Design review of a nanobody against acylphosphatase

Target, an acylphosphatase from Neoptera: MSLKLLSVDFEIHGKVQGVYFRKHTQEQGNQLGVRGWCMNTTRGTVIGNLQGTPDKILKMKNWLSTKGSPKSKITKAYFSNEQSISEYTQNEFIIKK

Starting nanobody, 120 residues: QVQLQESGGGLVQAGGSLRLSCAASGSISSNYIMGWYRQAPGKQRELVAAIANGGFTYYANSVKGRFTISRDNAANTVYLQMNSLKPEDTAVYYCNVKLILTLADDIDYWGQGTQVTVSS

Co-folded model of the target and the binder:
Amino acid sequence: MSLKLLSVDFEIHGKVQGVYFRKHTQEQGNQLGVRGWCMNTTRGTVIGNLQGTPDKILKMKNWLSTKGSPKSKITKAYFSNEQSISEYTQNEFIIKK
Amino acid sequence: QVQLQESGGGLVQAGGSLRLSCAASGSISSNYIMGWYRQAPGKQRELVAAIANGGFTYYANSVKGRFTISRDNAANTVYLQMNSLKPEDTAVYYCNVKLILTLADDIDYWGQGTQVTVSS
């Protein structure tokens, strides 16, 4: 009933391409029930969007900033455009090309 | 088992400040969220503020700019600094510690609650 949802954008810097980071991010999102998407950039970063309840968003932020995939090395995680949303706009967490 | 000991509630005039503390004892995993919920009579319990072990925070829109959550890792203690209090902040405030055991599993521990009453 009082489901409070957030949407937040992210960009993750470091050794995050070619290390299965997007695949692990998708797995984390789907297992946690966080929806959204991620993709590689031409700058060597991974960007995306998270949708979920505040506690799940906090879990995902912590994972994206401190752990990532086994072979990744995260140097900085940025989060922006956090806002309340009334409903999900995605059915799952996907990888964009 | 985790036990939570809350302190800092009370009666305060509108515009005043209070600082809530919640000390956690027992075994705390390295993956957790600590936070404060509140519940006023006749209303649903709402998350007020939370802090994850990585330092990321959340604030309900109604308290942004007025409340600050912080943590002392060495003491396993979470604080809620509440400034510019309004009568609408009157509620029982509950400390919560969520231990994240696996990706989808967690365990919640709750404090007994501390009353915050803001008079106009």

The site centered on a helical stretch of the target that includes Asp55, Leu58, Lys59, Lys61, Asn62 and Ser65, with Leu6 and Phe79 on nearby strands. Residues are numbered sequentially along each chain, without an antibody numbering scheme. All structures and changes in binding described here came from calculation, and none was measured.

In the starting model, the binder's CDR2 hydrogen-bonded to target Asn62 through Asn53 and the backbone of Gly54. In the same loop, Phe56 lay against target Lys61, Ser65 and Phe79, and Tyr58 against target Leu6, Pro54 and Leu58. Ile33 of CDR1 met target Asp55, Leu58 and Lys59. From CDR3, Ile100 touched target Lys59, Asp106 formed a salt bridge with it, and Leu103 reached target Gln28, Gln31 and Leu32. Framework Gln44 touched target Met1. Each variant was made from the best design so far, called the baseline, and compared with it.

Variant 1. Aspartate in place of Thr57 gave a large predicted loss. This CDR2 threonine had only grazed target Leu58, yet the variant could not be placed on the target with confidence. So slight a contact does not explain the result, though a charge near a hydrophobic residue, or a disturbed loop, may have been costly. The starting design remained the baseline.

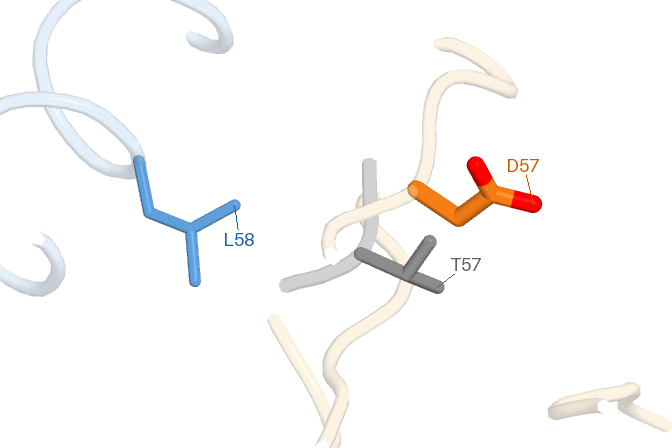
Aspartate in place of binder Thr57 near target Leu58, with the old side chain in gray, the new one in orange and the target in blue. Each close-up shows one of several predicted models, with close polar atoms joined by dashes; the text counts only contacts that most of the models share.

Variant 2. Tryptophan in place of Lys98, with tyrosine in place of Leu103, was disfavored by the calculation. Both sit in CDR3. Lys98 had brushed target Asp55 and Lys59, and the larger tryptophan rested on target Leu32 and Lys59, while Tyr103 kept none of the leucine's contacts. The pose shifted, letting binder Asn31 hydrogen-bond to target Asn62 and Thr66 and binder Ile33 touch Asn62. However, binder Asn53 lost its bond to target Asn62, Tyr58 left target Leu6, and Asp106 lost its salt bridge. The new contacts apparently did not repay those losses, and neither mutation was kept.

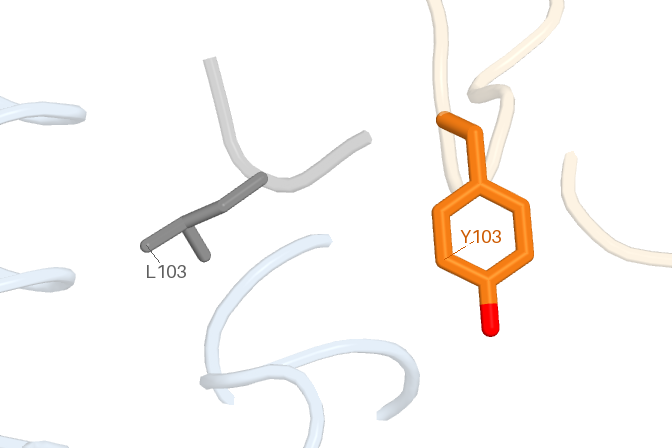
Tyrosine in place of binder Leu103, with the old binder laid onto the new pose and no target residue close enough to draw.

Variant 3. With valine in place of Asn53 and glutamine in place of Leu103, the predicted loss was large. No reliable pose emerged. Valine cannot make the side-chain hydrogen bonds that asparagine can, which offers one explanation given Asn53's bond to target Asn62. The leucine's contacts with target Gln28, Gln31 and Leu32 were at stake too, so the cause could not be assigned. The pair was dropped.

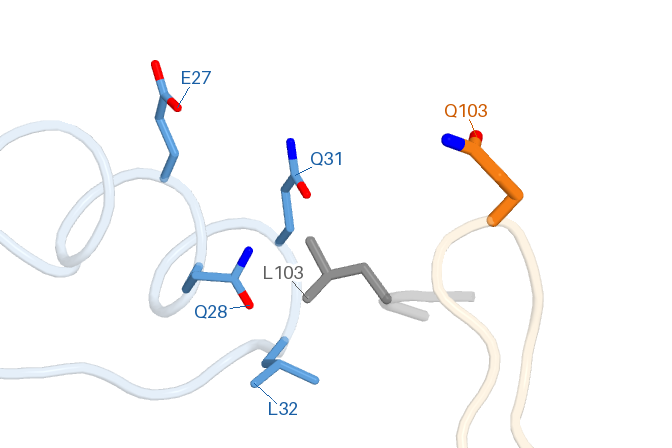
Glutamine in place of binder Leu103, laid onto the earlier pose beside target Glu27, Gln28, Gln31 and Leu32.

Variant 4. Valine in place of Phe56 and valine in place of Ile100 were together expected to enhance affinity. Val56 kept the ring's contacts with target Lys61 and Phe79, gave up Ser65, and gained Leu58 and Asn62. Binder Ala52 also came to rest on target Asn62, suggesting that the smaller side chain let CDR2 settle closer to the helix. Val100 had no persistent contact, whereas the isoleucine had touched target Lys59. This variant became the baseline.

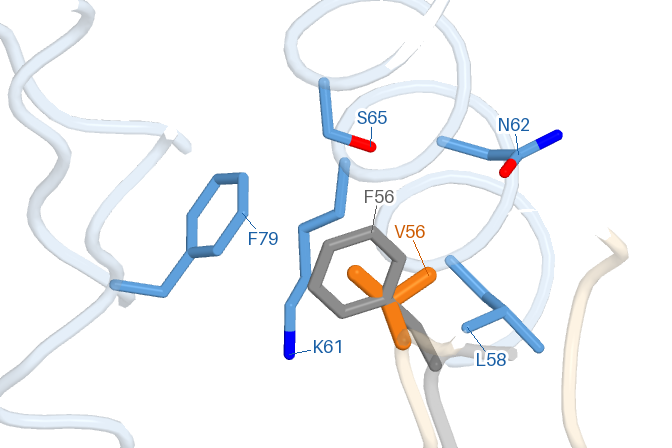
Valine in place of binder Phe56, among target Leu58, Lys61, Asn62, Ser65 and Phe79.

Variant 5. Isoleucine in place of Val100 left predicted binding essentially unchanged. The reversal restored the contact with target Lys59, which therefore seemed to be worth little. It also separated the two preceding mutations, pointing to Val56 as the source of their predicted gain. The baseline kept Val100.

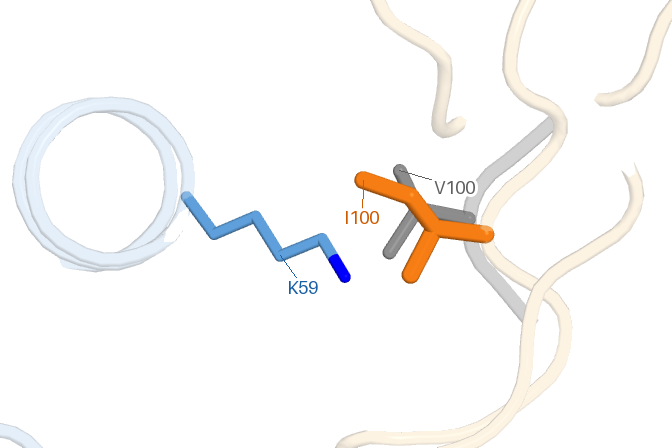
Isoleucine in place of binder Val100, beside target Lys59.

Variant 6. The calculation strongly disfavored glutamate in place of Gly54 combined with phenylalanine in place of Val56. The model found no dependable arrangement for the complex. Gly54 had bonded to target Asn62 through its backbone, and any side chain there might crowd the helix or restrict the loop's shape. The ring at binder position 56 also undid the earlier valine mutation, so glutamate could not be blamed alone. Both were discarded.

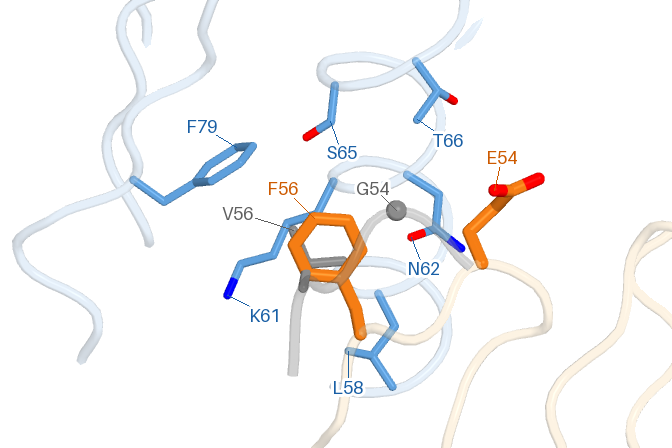
Phenylalanine in place of binder Val56 and glutamate in place of Gly54, with target Leu58, Lys61, Asn62, Ser65, Thr66 and Phe79.

Variant 7. Threonine in place of Tyr58, together with tyrosine in place of Leu103, was expected to reduce affinity sharply. Tyr58 had covered target Leu6 and Pro54, whereas the short threonine touched target Leu58 and hydrogen-bonded to Glu82. In the binder's framework, Lys64 gained a bond to the backbone of target Glu82, but Asn61 lost one that it made to target Ser84 in the baseline. Tyr103 lacked the leucine's remaining contact with target Gln28. New polar bonds seemingly did not make up for the lost contacts, and the baseline stood.

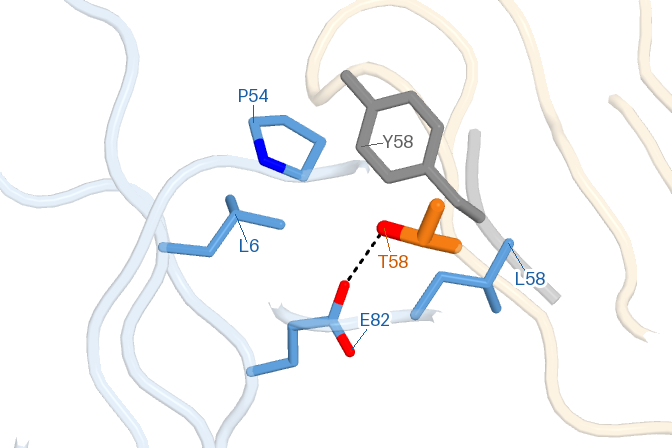
Threonine in place of binder Tyr58, with target Leu6, Pro54, Leu58 and Glu82.

Variant 8. A large predicted loss followed from leucine in place of Tyr58 and alanine in place of Asp106. The leucine still met target Leu6 and Pro54 and added Ile57 and Leu58, while binder Ile33 picked up target Lys59. Alanine, however, could not form the salt bridge to Lys59, and binder Asn61 again lost its bond to target Ser84. More hydrophobic contact was not enough, perhaps because the charge pair mattered more or because tyrosine held the framework in a better position. Neither mutation was carried forward.

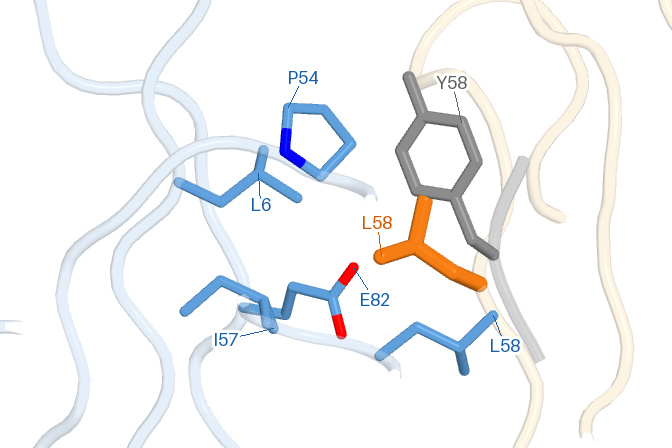
Leucine in place of binder Tyr58, with target Leu6, Pro54, Ile57, Leu58 and Glu82.

Variant 9. Aspartate in place of Asn31 produced a predicted gain. In the baseline, this CDR1 asparagine had hydrogen-bonded to target Asn62, and the aspartate instead formed a salt bridge with target Lys67. The two side chains are almost the same size, so the benefit probably came from placing a negative charge beside a lysine. Binder Leu103 lost its contact with target Gln28, at no evident cost. The new baseline carried Asp31, Val56 and Val100.

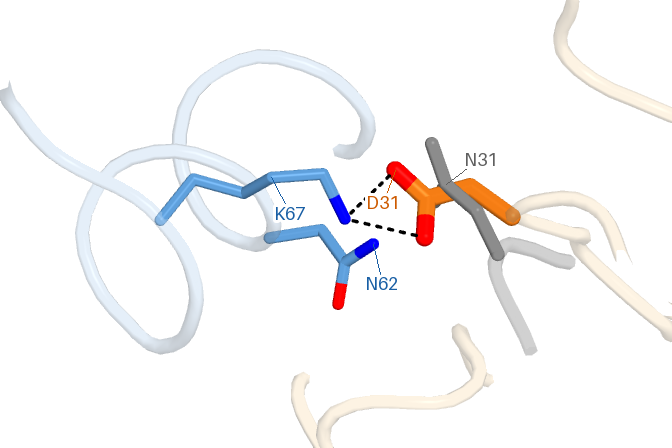
Aspartate in place of binder Asn31, with target Asn62 and Lys67.

Variant 10. Isoleucine in place of Val56 was strongly disfavored by the calculation. Valine had fitted among target Leu58, Lys61, Asn62 and Phe79, but with just one more carbon the binder had no trustworthy pose. Since both residues are hydrophobic and branched, the likeliest reading was that the closely seated loop had no room to spare. Val56 stayed.

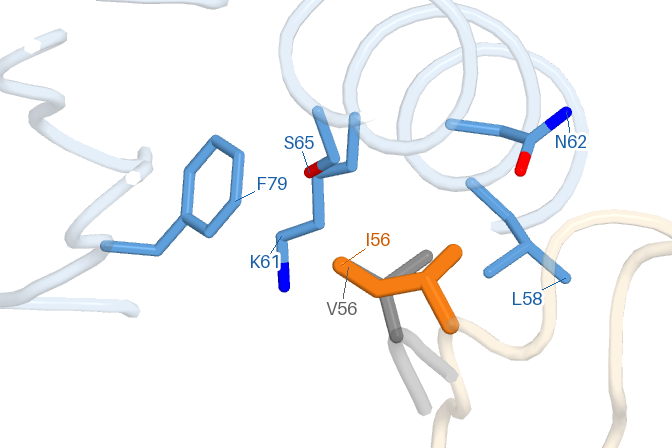
Isoleucine in place of binder Val56, with target Leu58, Lys61, Asn62, Ser65 and Phe79.

Variant 11. Tyrosine in place of Ala50 and glutamate in place of Ala52 brought a large predicted loss. Ala50 had been at the margin of contact with target Leu58, and Ala52 had rested on target Asn62. With both enlarged, the complex could not be modelled confidently. Either side chain might have pushed CDR2 away from the helix, and both alanines were retained.

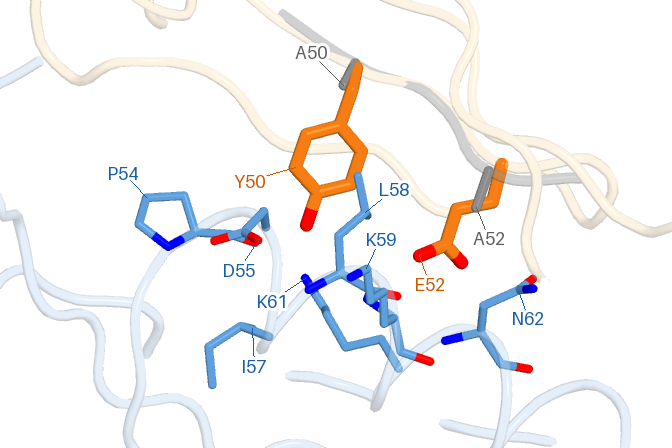
Glutamate in place of binder Ala52 and tyrosine in place of Ala50, laid onto the earlier pose near target residues including Leu58, Lys61 and Asn62.

Variant 12. Phenylalanine in place of Ile33, paired with histidine in place of Leu103, was expected to reduce affinity. The ring kept the isoleucine's contact with target Leu58 and added Lys59, while binder position 103 had no lasting contact either before or after. These contacts did not explain the outcome, and the baseline was unchanged.

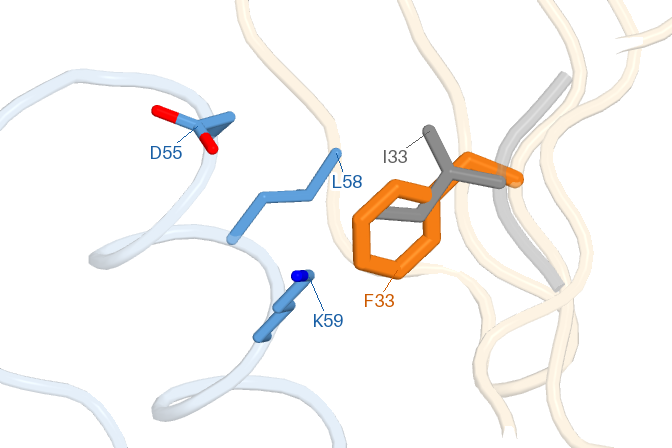
Phenylalanine in place of binder Ile33, with target Asp55, Leu58 and Lys59.

Variant 13. For histidine in place of Ala50 and tyrosine in place of Val100, the calculation predicted a large loss. The position of the binder became uncertain. In the current baseline, Val100 touched target Lys59 and Ala50 lay just beside target Leu58. As in variant 11, a ring at binder position 50 may have been too bulky, but the tyrosine could equally have crowded Lys59. The pair was set aside.

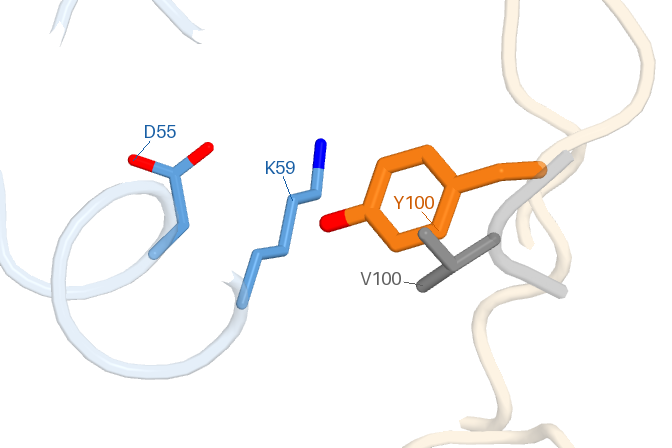
Tyrosine in place of binder Val100, laid onto the earlier pose near target Asp55 and Lys59.

Variant 14. Phenylalanine in place of Val56, with glutamate in place of Lys98, was expected to reduce affinity greatly. Lys98 had only skimmed target Lys59, and an acid there might seem a natural partner for it. No convincing pose formed, however, so there was no evidence of such a pairing. The loss of valine's close fit could have masked any effect of the charge. Neither change was adopted.

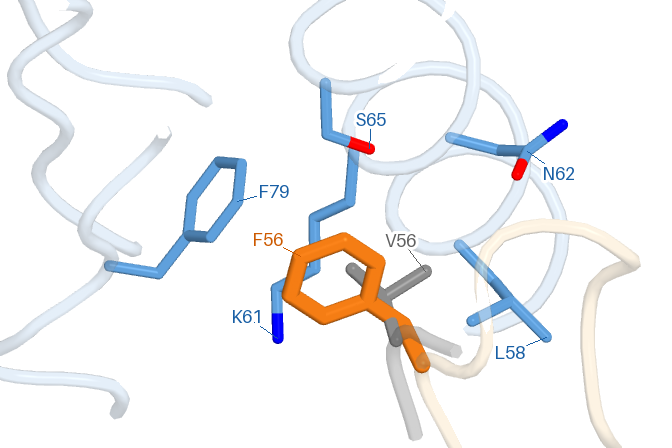
Phenylalanine in place of binder Val56, with target Leu58, Lys61, Asn62, Ser65 and Phe79.

Variant 15. Valine in place of Asp31 and glycine in place of Ala52 were heavily disfavored by the calculation. Val31 lost the salt bridge to target Lys67 and held no other contact. Gly52, lacking alanine's methyl group, was left only faintly in touch with target Asn62. Binder Ile33 gained target Lys59, which apparently did not compensate. Either mutation could have contributed to the loss, and both were rejected.

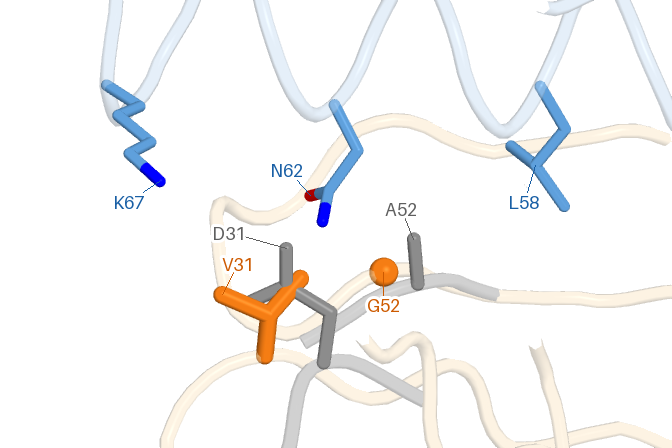
Glycine in place of binder Ala52 and valine in place of Asp31, with target Leu58, Asn62 and Lys67.

Variant 16. Leucine in place of Ile33 and phenylalanine in place of Asp106 led to a large predicted loss. Leu33 extended the isoleucine's contact with target Leu58 to Asp55 and Lys59. Phe106 lay against target Lys59 but could not pair with its charge. Elsewhere, binder Asp31 lost its salt bridge to target Lys67, and Val56 left target Phe79. Nonpolar contact again appeared to be a poor exchange for salt bridges, and the baseline held.

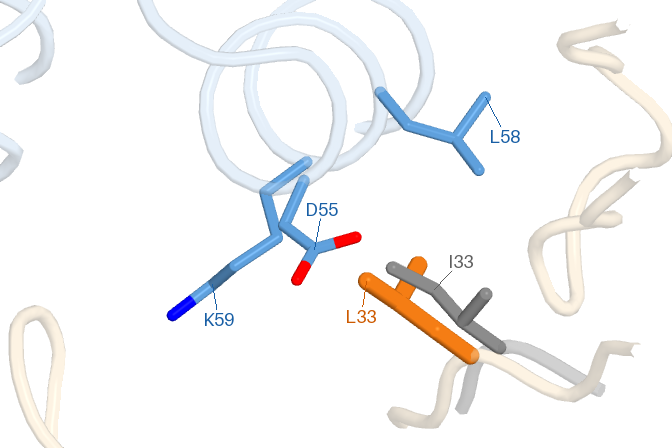
Leucine in place of binder Ile33, with target Asp55, Leu58 and Lys59.

Variant 17. Phenylalanine in place of Val56, this time alone, was expected to reduce affinity substantially. The ring returned to target Lys61, Ser65 and Phe79, giving up Leu58 and Asn62, and binder Ala52 lost Asn62 as well. Binder Ile33 gained target Asp55 and Lys59, and Leu47 gained target Pro54. The result supported the inference that a bulky residue here holds CDR2 off the helix. It also meant that phenylalanine alone might account for the predicted losses in variants 6 and 14. Valine was kept.

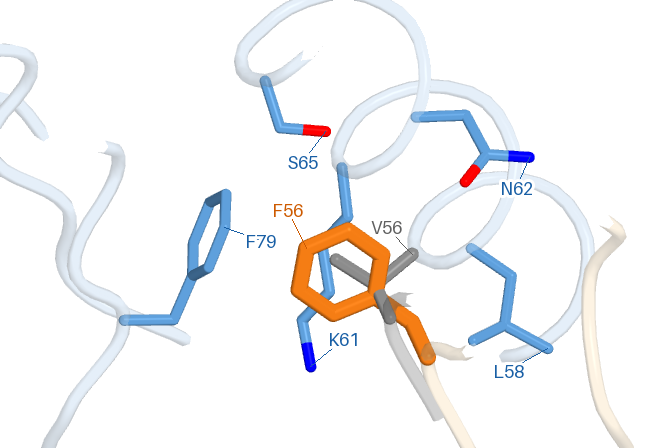
Phenylalanine in place of binder Val56 as a single mutation, with target Leu58, Lys61, Asn62, Ser65 and Phe79.

Variant 18. Asparagine in place of Gly54, with isoleucine in place of Leu103, gave a large predicted loss. No pose could be assigned with confidence. Leu103 had been out of steady contact, whereas the backbone of Gly54 had bonded to target Asn62. That made the glycine mutation the more plausible cause, although it was never tested alone. The baseline was retained.

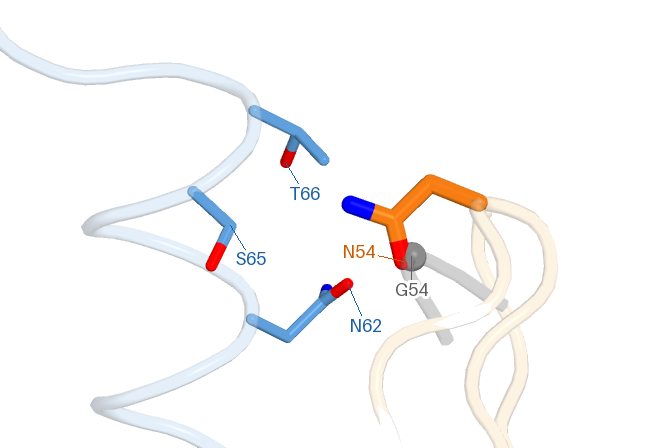
Asparagine in place of binder Gly54, with target Asn62, Ser65 and Thr66.

The best design overall was variant 9, with aspartate in place of Asn31, valine in place of Phe56 and valine in place of Ile100. It showed a large predicted gain over the start, and its interface was modelled with confidence.

Final nanobody: QVQLQESGGGLVQAGGSLRLSCAASGSISSDYIMGWYRQAPGKQRELVAAIANGGVTYYANSVKGRFTISRDNAANTVYLQMNSLKPEDTAVYYCNVKLVLTLADDIDYWGQGTQVTVSS

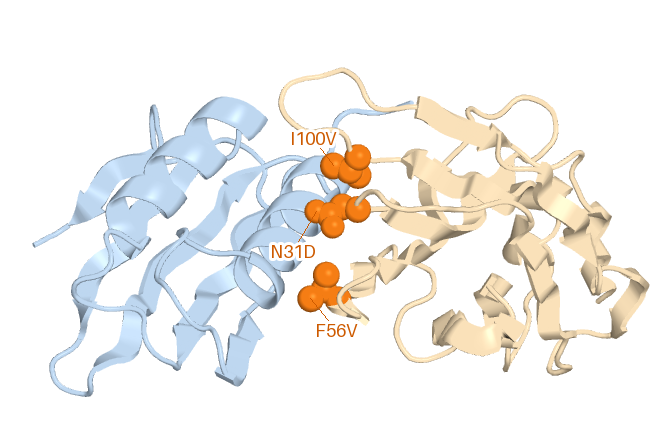
The whole final complex, with the target in pale blue, the binder in pale orange and the side chains that differ from the start as orange spheres.

The predictions favored a compact CDR2 seated close to the target helix, with acidic residues meeting the target's lysines. The clearest preferences were valine at binder position 56, among target Leu58, Lys61, Asn62 and Phe79, and aspartate at binder position 31, opposite target Lys67. Less directly, since these positions changed only in pairs, they favored keeping binder Asp106 for target Lys59, and Ala52, Asn53 and Gly54 around target Asn62. The same caution applied to binder Ile33 and a small Ala50 beside target Leu58, and to Tyr58 over target Leu6 and Pro54, which accompanied the bond from binder Asn61 to target Ser84. Valine and isoleucine served about equally at binder position 100.

The calculations argued against side chains larger than valine at binder position 56, aspartate at 57, added bulk at 50, 52 or 54, and trading either salt bridge for hydrophobic contact. Variants that gained contacts were often disfavored, so what the predictions rewarded on this target appeared to be close fit and paired charges.